# A nanobody against a bacterial pyridoxamine 5'-phosphate oxidase N-terminal domain-containing protein

Target sequence: MKEVLNFLKANKVFFLATAENGIPHVRPFGFVMDCDGKLAFCTSIQKNVCKQLAANPNVEISCVDAQCNTLRIRGKAVFATSEETQRKALEAMPSLSNLYSVGDGKFEIFYLDEPKAVCSTMSGETQVLEV

Starting nanobody, numbered sequentially along the chain: EVQLVESGGGLVQPGGSLRLSCAASGFAFYVYAMSWVRQAPGKGLEWIGRIEYDGEAKYNPSLESLVTISRDNSKNTLYLQMNSLRAEDTATYYCARVFLDGGDYDDVEDLDVWGQGTTVTVSS

Predicted complex (target, then binder):
Amino acid sequence: MKEVLNFLKANKVFFLATAENGIPHVRPFGFVMDCDGKLAFCTSIQKNVCKQLAANPNVEISCVDAQCNTLRIRGKAVFATSEETQRKALEAMPSLSNLYSVGDGKFEIFYLDEPKAVCSTMSGETQVLEV
Amino acid sequence: EVQLVESGGGLVQPGGSLRLSCAASGFAFYVYAMSWVRQAPGKGLEWIGRIEYDGEAKYNPSLESLVTISRDNSKNTLYLQMNSLRAEDTATYYCARVFLDGGDYDDVEDLDVWGQGTTVTVSS
Repeated sequence: MKEVLNFLKANKVFFLATAENGIPHVRPFGFVMDCDGKLAFCTSIQKNVCKQLAANPNVEISCVDAQCNTLRIRGKAVFATSEETQRKALEAMPSLSNLYSVGDGKFEIFYLDEPKAVCSTMSGETQVLEV
Repeated sequence: EVQLVESGGGLVQPGGSLRLSCAASGFAFYVYAMSWVRQAPGKGLEWIGRIEYDGEAKYNPSLESLVTISRDNSKNTLYLQMNSLRAEDTATYYCARVFLDGGDYDDVEDLDVWGQGTTVTVSS
């Protein structure tokens, strides 16, 4: 898990894909944390990504570093919103307090269940990373 | 440190034009959607428009004929071109960054970093 988390944090921006009725959707994400040993993220209940994950929890994440190594992560989104997880997110990224607060009714926390991570190099070498 | 700094405000006559700039630093500007918002004296915030990372823009329908949002990712700069200015366009103009957690709302509630604003006064 540390390798995956460090890769995402070092590159700061990664892309998270969802599906809606067989149609793919992808957008950049800028937040990730270790939440009780799980790779966790945040969003708002008001956003389409949240509705898409509720209907179809399958997610793929892609992130590329400066050496063109590509990390791909597949998993299933599980919402774990609570005062504790919201507080952890605000501690991990204090600027989130400009948008969200604990118990505001819109701040959602989710983690990836059954995560599978693969890192590939430009030369075609592939390594499965423990999540 | 993440910063947004607006410039280019000032006094302009009715019917005139003005181009505002927003200098961004401390983050990967090229991947963020960005917005312009204004606040007239004694009024609430009014969303002007949003520009995506690739330059596609959406506007508040009431302002669409008056404004153009553009960006130069090589200079980390966001622009607002305003034309045919009227007295009611007098306001403080803010640039702001859209937070990366799904990013699909066209309003002021998704904006995590704000500039200090630049004031535009339309008066003869």

All structures and binding effects described here were computed rather than measured.

## CDR3 and the contact at target Val13

When V31L and F99L were introduced into the starting design, predicted binding declined, so the start remained the baseline. In CDR1, Leu31 met target Val13 as valine had. In CDR3, Phe99 had lain against target Cys42, Met93, Leu96 and Leu99, whereas its replacement lost Cys42 and Met93 and reached target Tyr100. Leucine may have filled this hydrophobic patch less well, though neither mutation was tested alone.

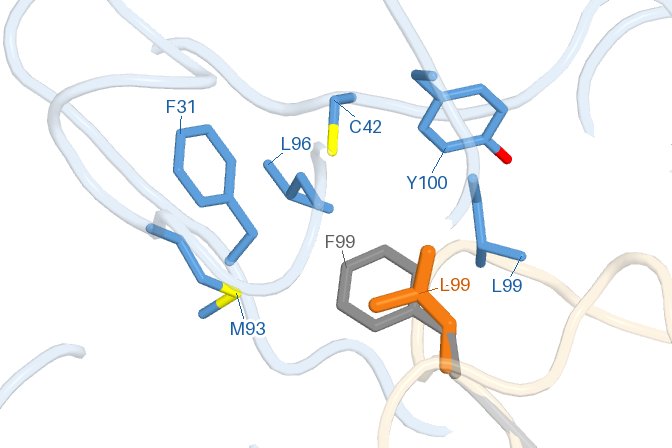
F99L near target Cys42, Met93, Leu96 and Leu99, with the old side chain gray, the new one orange and target residues blue. Here and below, any dashes link polar atoms that lie close in one sampled model; the text counts only contacts that most of the models share.

With D101Y and D104M engineered in, the nanobody was predicted to be a far looser partner. Its Asp101 had formed a salt bridge with target Lys47 and hydrogen bonds to target Thr43 and Tyr100, while its Asp104 had bonded to target Asn48. The variant could not be placed reliably, perhaps because this polar network was disrupted.

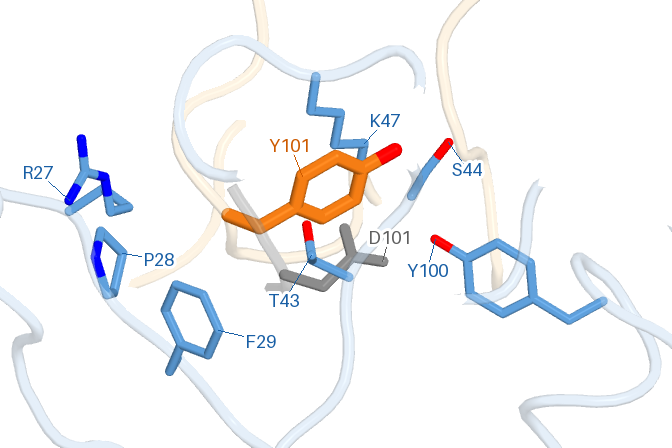
D101Y overlaid on the baseline pose, near target Thr43, Lys47 and Tyr100.

Modeling suggested that V31T with D112F greatly loosened binding. Binder Val31 had touched target Val13, and binder Asp112 had rested on target Leu99 with a backbone hydrogen bond to Asn98. No dependable pose emerged to show which mutation mattered.

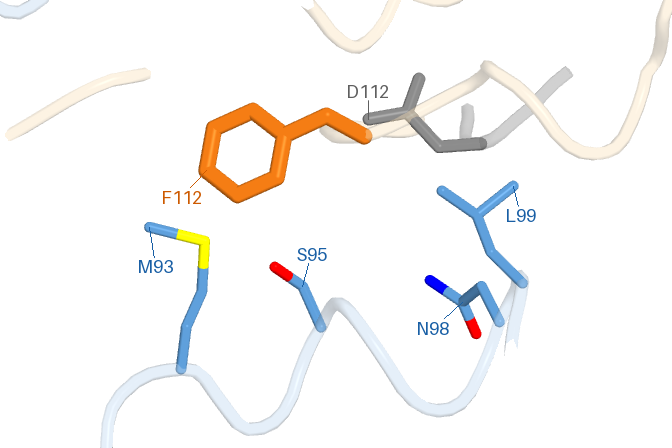
D112F near target Ser95, Asn98 and Leu99.

When D104G was introduced alone, predicted binding fell sharply and the pose became uncertain. Glycine removed the side chain that had hydrogen-bonded to target Asn48, a link the starting loop may have depended on.

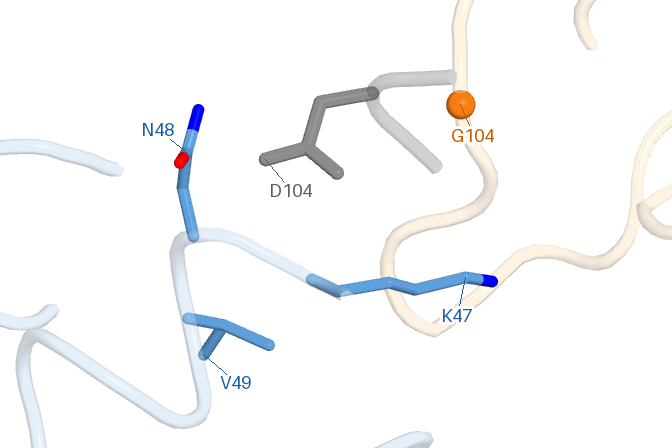
D104G overlaid on the baseline pose, beside target Lys47, Asn48 and Val49.

## Around target Lys12, Arg27 and Lys47

Adding A28E and G103E made the nanobody a tighter predicted partner, and this variant became the baseline. Binder Glu28 reached target Lys12, where alanine had made no lasting contact. Binder Gly103 had only grazed target Lys47, but Glu103 formed a salt bridge with target Arg27. Binder Glu109 also paired with target Lys106. Matching the target's positive charges probably helped, although the credit could not be divided.

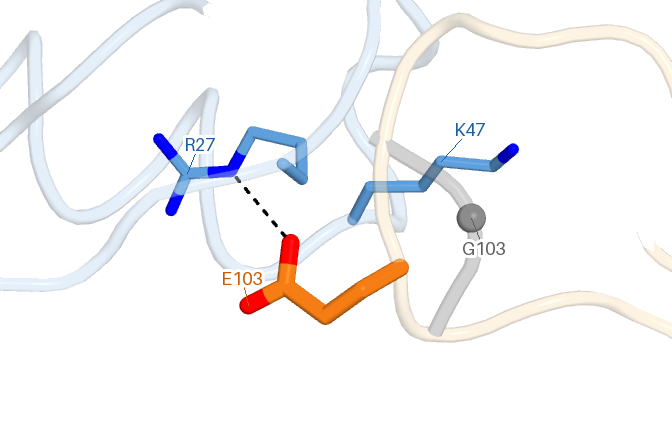
G103E beside target Arg27 and Lys47.

The modeled complex suggested that V31Y with D110E loosened binding relative to this new baseline. Binder Tyr31 reached target Val13 and Phe15, but Glu110 lost the salt bridge that aspartate had made with target Lys47, despite carrying the same charge. The recently gained contacts with target Lys12 and Arg27 also disappeared.

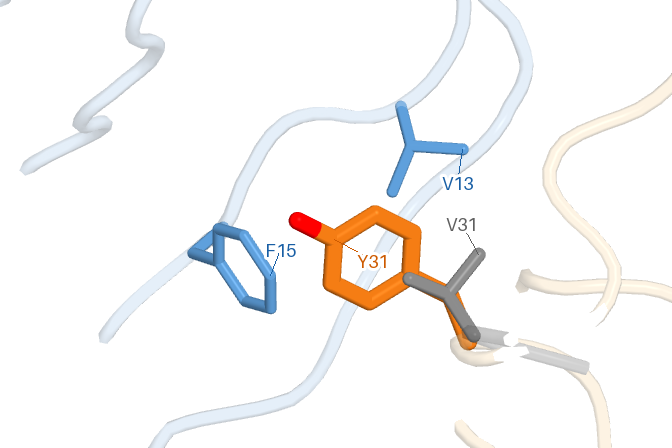
V31Y beside target Val13 and Phe15.

When D110Y went into the baseline, predicted binding dropped steeply, leaving no trustworthy pose. A bulky, neutral tyrosine could not replace the charge pairing with target Lys47, which suggested that this salt bridge helped hold CDR3 in place.

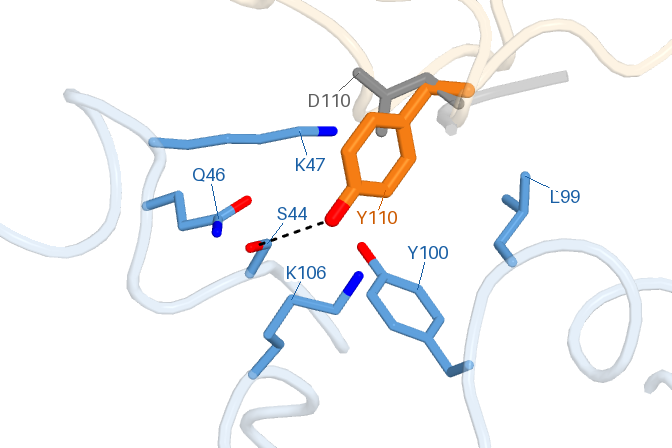
D110Y near target Gln46, Lys47 and Leu99.

With V31A and D104G, the nanobody was predicted to bind more tightly, and both were carried forward. Binder Ala31 settled against target Val13, which valine had only brushed in the baseline. Binder Glu28 gained a salt bridge with target Lys12, and Tyr53 in CDR2 met target Phe15. Binder Gly104 gave up the contacts with target Lys47 and Asn48. D104G had been very costly in the starting design, so perhaps the Glu103 bridge now secured the loop, or the CDR1 gains outweighed the loss.

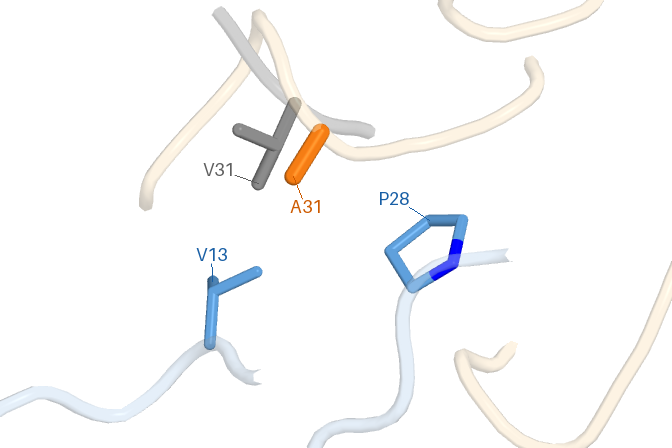
V31A beside target Val13 and Pro28.

## CDR3 along the target's strands and Gln46 loop

The model indicated that D101E with Y105H weakened binding. The longer binder Glu101 reached target Phe29, Gly30 and Phe31 but lost target Lys47 and Tyr100, and neighboring binder Leu100 lost its backbone hydrogen bond with Gly30. Binder His105 stayed on target Gln46 without tyrosine's bond to Ser44. The extra length at 101 may have displaced the loop.

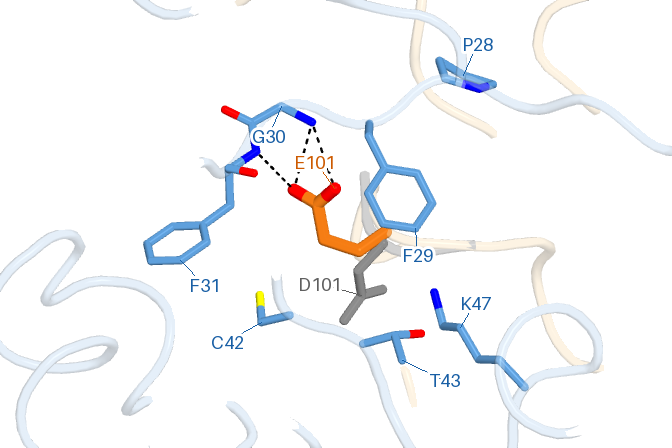
D101E among target Phe29, Gly30, Phe31, Thr43 and Lys47.

When V98P and E109G were introduced, predicted binding declined. Both binder positions had only marginal target contact beforehand and little or none afterward, so the contacts did not explain the result. Proline and glycine might have altered the loop's preferred shape.

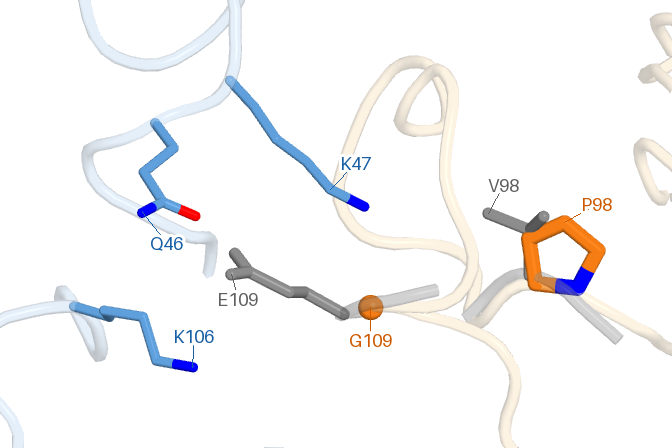
V98P and E109G with target Gln46, Lys47 and Lys106.

L111R made the nanobody a much looser partner in the prediction. Either side chain only skimmed target Leu99, but binder Tyr53 lost target Phe15, and binder Tyr105 lost its hydrogen bonds to target Ser44 and Gln46. These indirect changes suggested that Leu111 supported the binder's own loop structure.

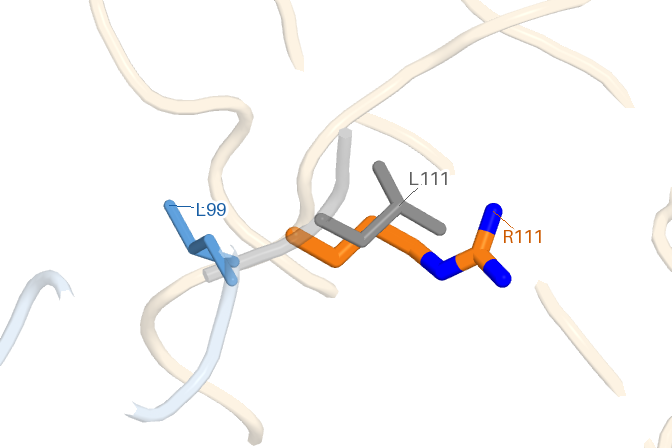
L111R beside target Leu99.

Modeling suggested that F99G with L100E severely weakened binding, and it yielded no reliable complex. Binder Phe99 had covered target Met93, Leu96 and Leu99, while binder Leu100 had lain along target Pro28, Phe29 and Gly30. Removing the ring and putting a charge next to it probably spoiled this largely nonpolar fit.

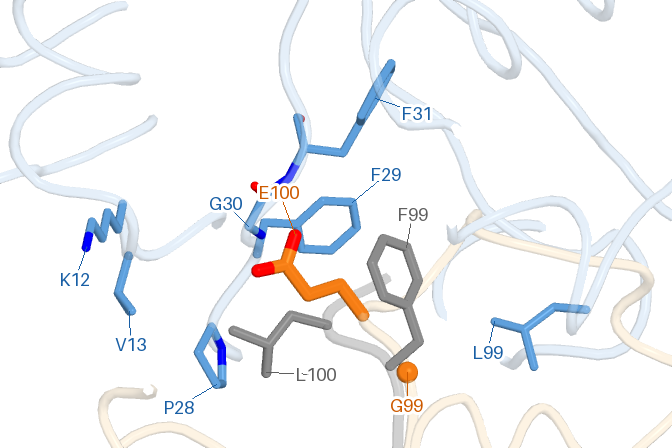
F99G and L100E overlaid on the baseline pose, near target Pro28, Phe29, Gly30 and Leu99.

When Y105I was introduced, predicted binding improved greatly, giving a new baseline. Binder Ile105 still lay against target Gln46 and Lys47, though without tyrosine's hydrogen bonds, and binder Phe99 gained a backbone hydrogen bond to Lys47. The smaller, branched side chain may have let CDR3 seat better, but the contacts only partly explained so large a gain.

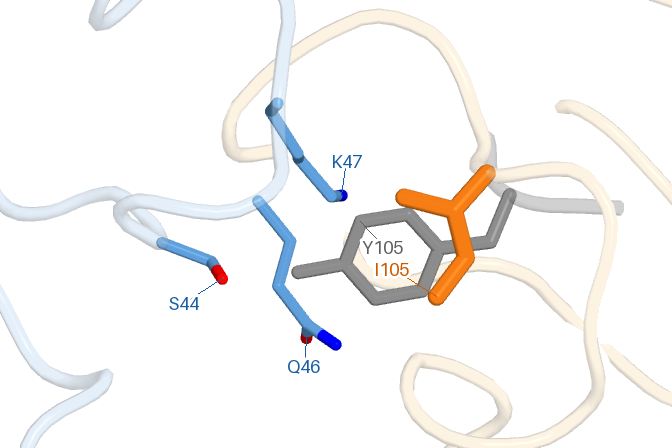
Y105I beside target Ser44, Gln46 and Lys47.

With G102D built in, the nanobody was predicted to be a looser partner. Binder Gly102 had made a backbone hydrogen bond to target Lys47, whereas aspartate formed a salt bridge with target Arg27 and bonded to the backbone of Val49. Meanwhile, binder Phe99 lost target Met93 and its bond to Lys47, and binder Tyr53 left target Phe15. Making room for a side chain apparently cost more than it returned.

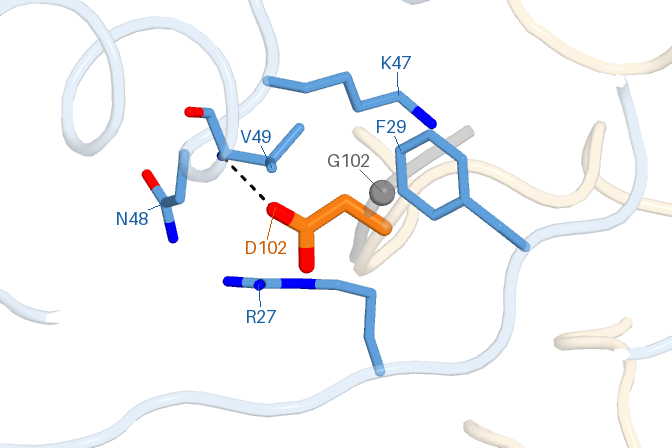
G102D near target Arg27, Lys47 and Val49.

## Target Val13, Phe15 and the CDR3 core

The modeled complex suggested that the reversion A31V loosened binding. Both side chains touched target Val13, but with valine, binder Glu28 no longer nestled against target Lys12 and Val13. This isolated a benefit of alanine in this background, probably from letting CDR1 approach more closely.

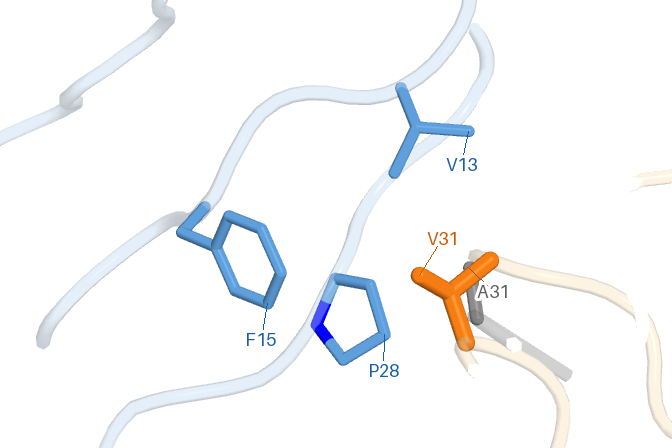
A31V beside target Val13, Phe15 and Pro28.

When Y53K was introduced, predicted binding fell sharply, and the nanobody had no well-defined placement. Its Tyr53 had rested on target Phe15 and Pro28, a nonpolar surface likely to suit an aromatic ring better than a flexible, charged lysine.

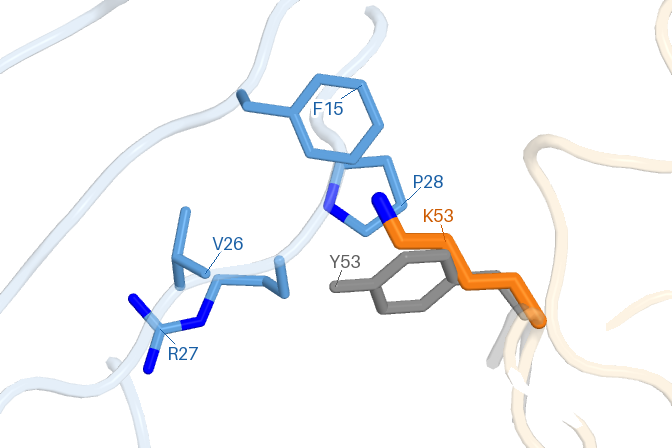
Y53K overlaid on the baseline pose, near target Phe15, Arg27 and Pro28.

Engineering in F99M and D101Y gave a far looser predicted partner. Binder Met99 touched target Leu99 and Tyr100 but lost Met93, Leu96 and the backbone bond to Lys47. Binder Tyr101 lay against target Gly30, Phe31, Cys42 and Leu96, giving up the salt bridge to Lys47 and the hydrogen bond to Tyr100. The new packing apparently could not offset these combined losses.

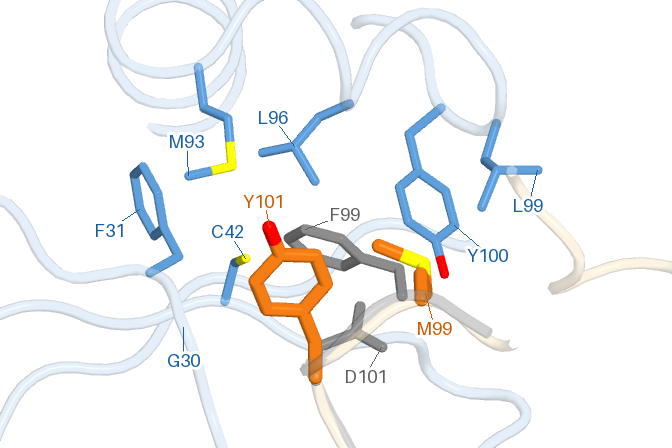
F99M and D101Y among target Phe31, Cys42, Met93, Leu96 and Leu99.

## What this target wants from a binder

The best design carried A28E, V31A, G103E, D104G and Y105I. It had a confidently modeled interface and was predicted to bind far better than the start.

Final sequence: EVQLVESGGGLVQPGGSLRLSCAASGFEFYAYAMSWVRQAPGKGLEWIGRIEYDGEAKYNPSLESLVTISRDNSKNTLYLQMNSLRAEDTATYYCARVFLDGEGIDDVEDLDVWGQGTTVTVSS

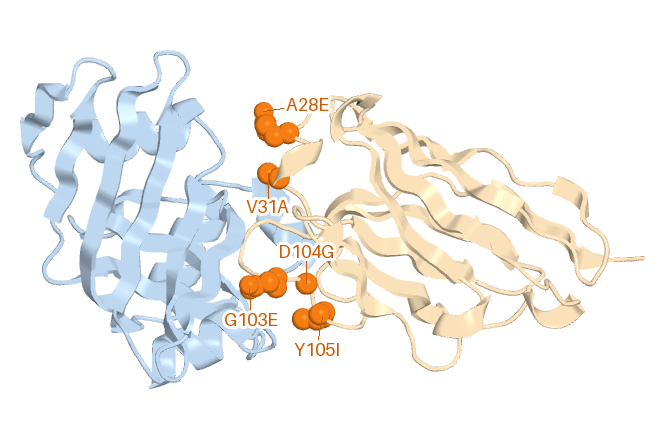
The whole final complex, with the target pale blue, the binder pale orange and side chains that differ from the start as orange spheres.

The predictions favored a hydrophobic center, with binder Phe99 on target Met93, Leu96 and Leu99, binder Leu100 along target Pro28 to Gly30, and binder Tyr53 on target Phe15 and Pro28. Around it they favored acids facing the target's basic residues: the short Asp101 and Asp110 at Lys47, Glu103 at Arg27, and Glu28 at Lys12. Several of these preferences rested on paired mutations only.

Single mutations supported compact binder residues elsewhere, namely alanine at 31, glycine at 102 and isoleucine rather than tyrosine at 105. Glycine at 104 was tolerated only alongside other changes. The predictions argued against positive charge at binder positions 53 and 111, losing the ring at 99, and enlarging the aspartates at 101 and 110, even where a larger side chain found new contacts.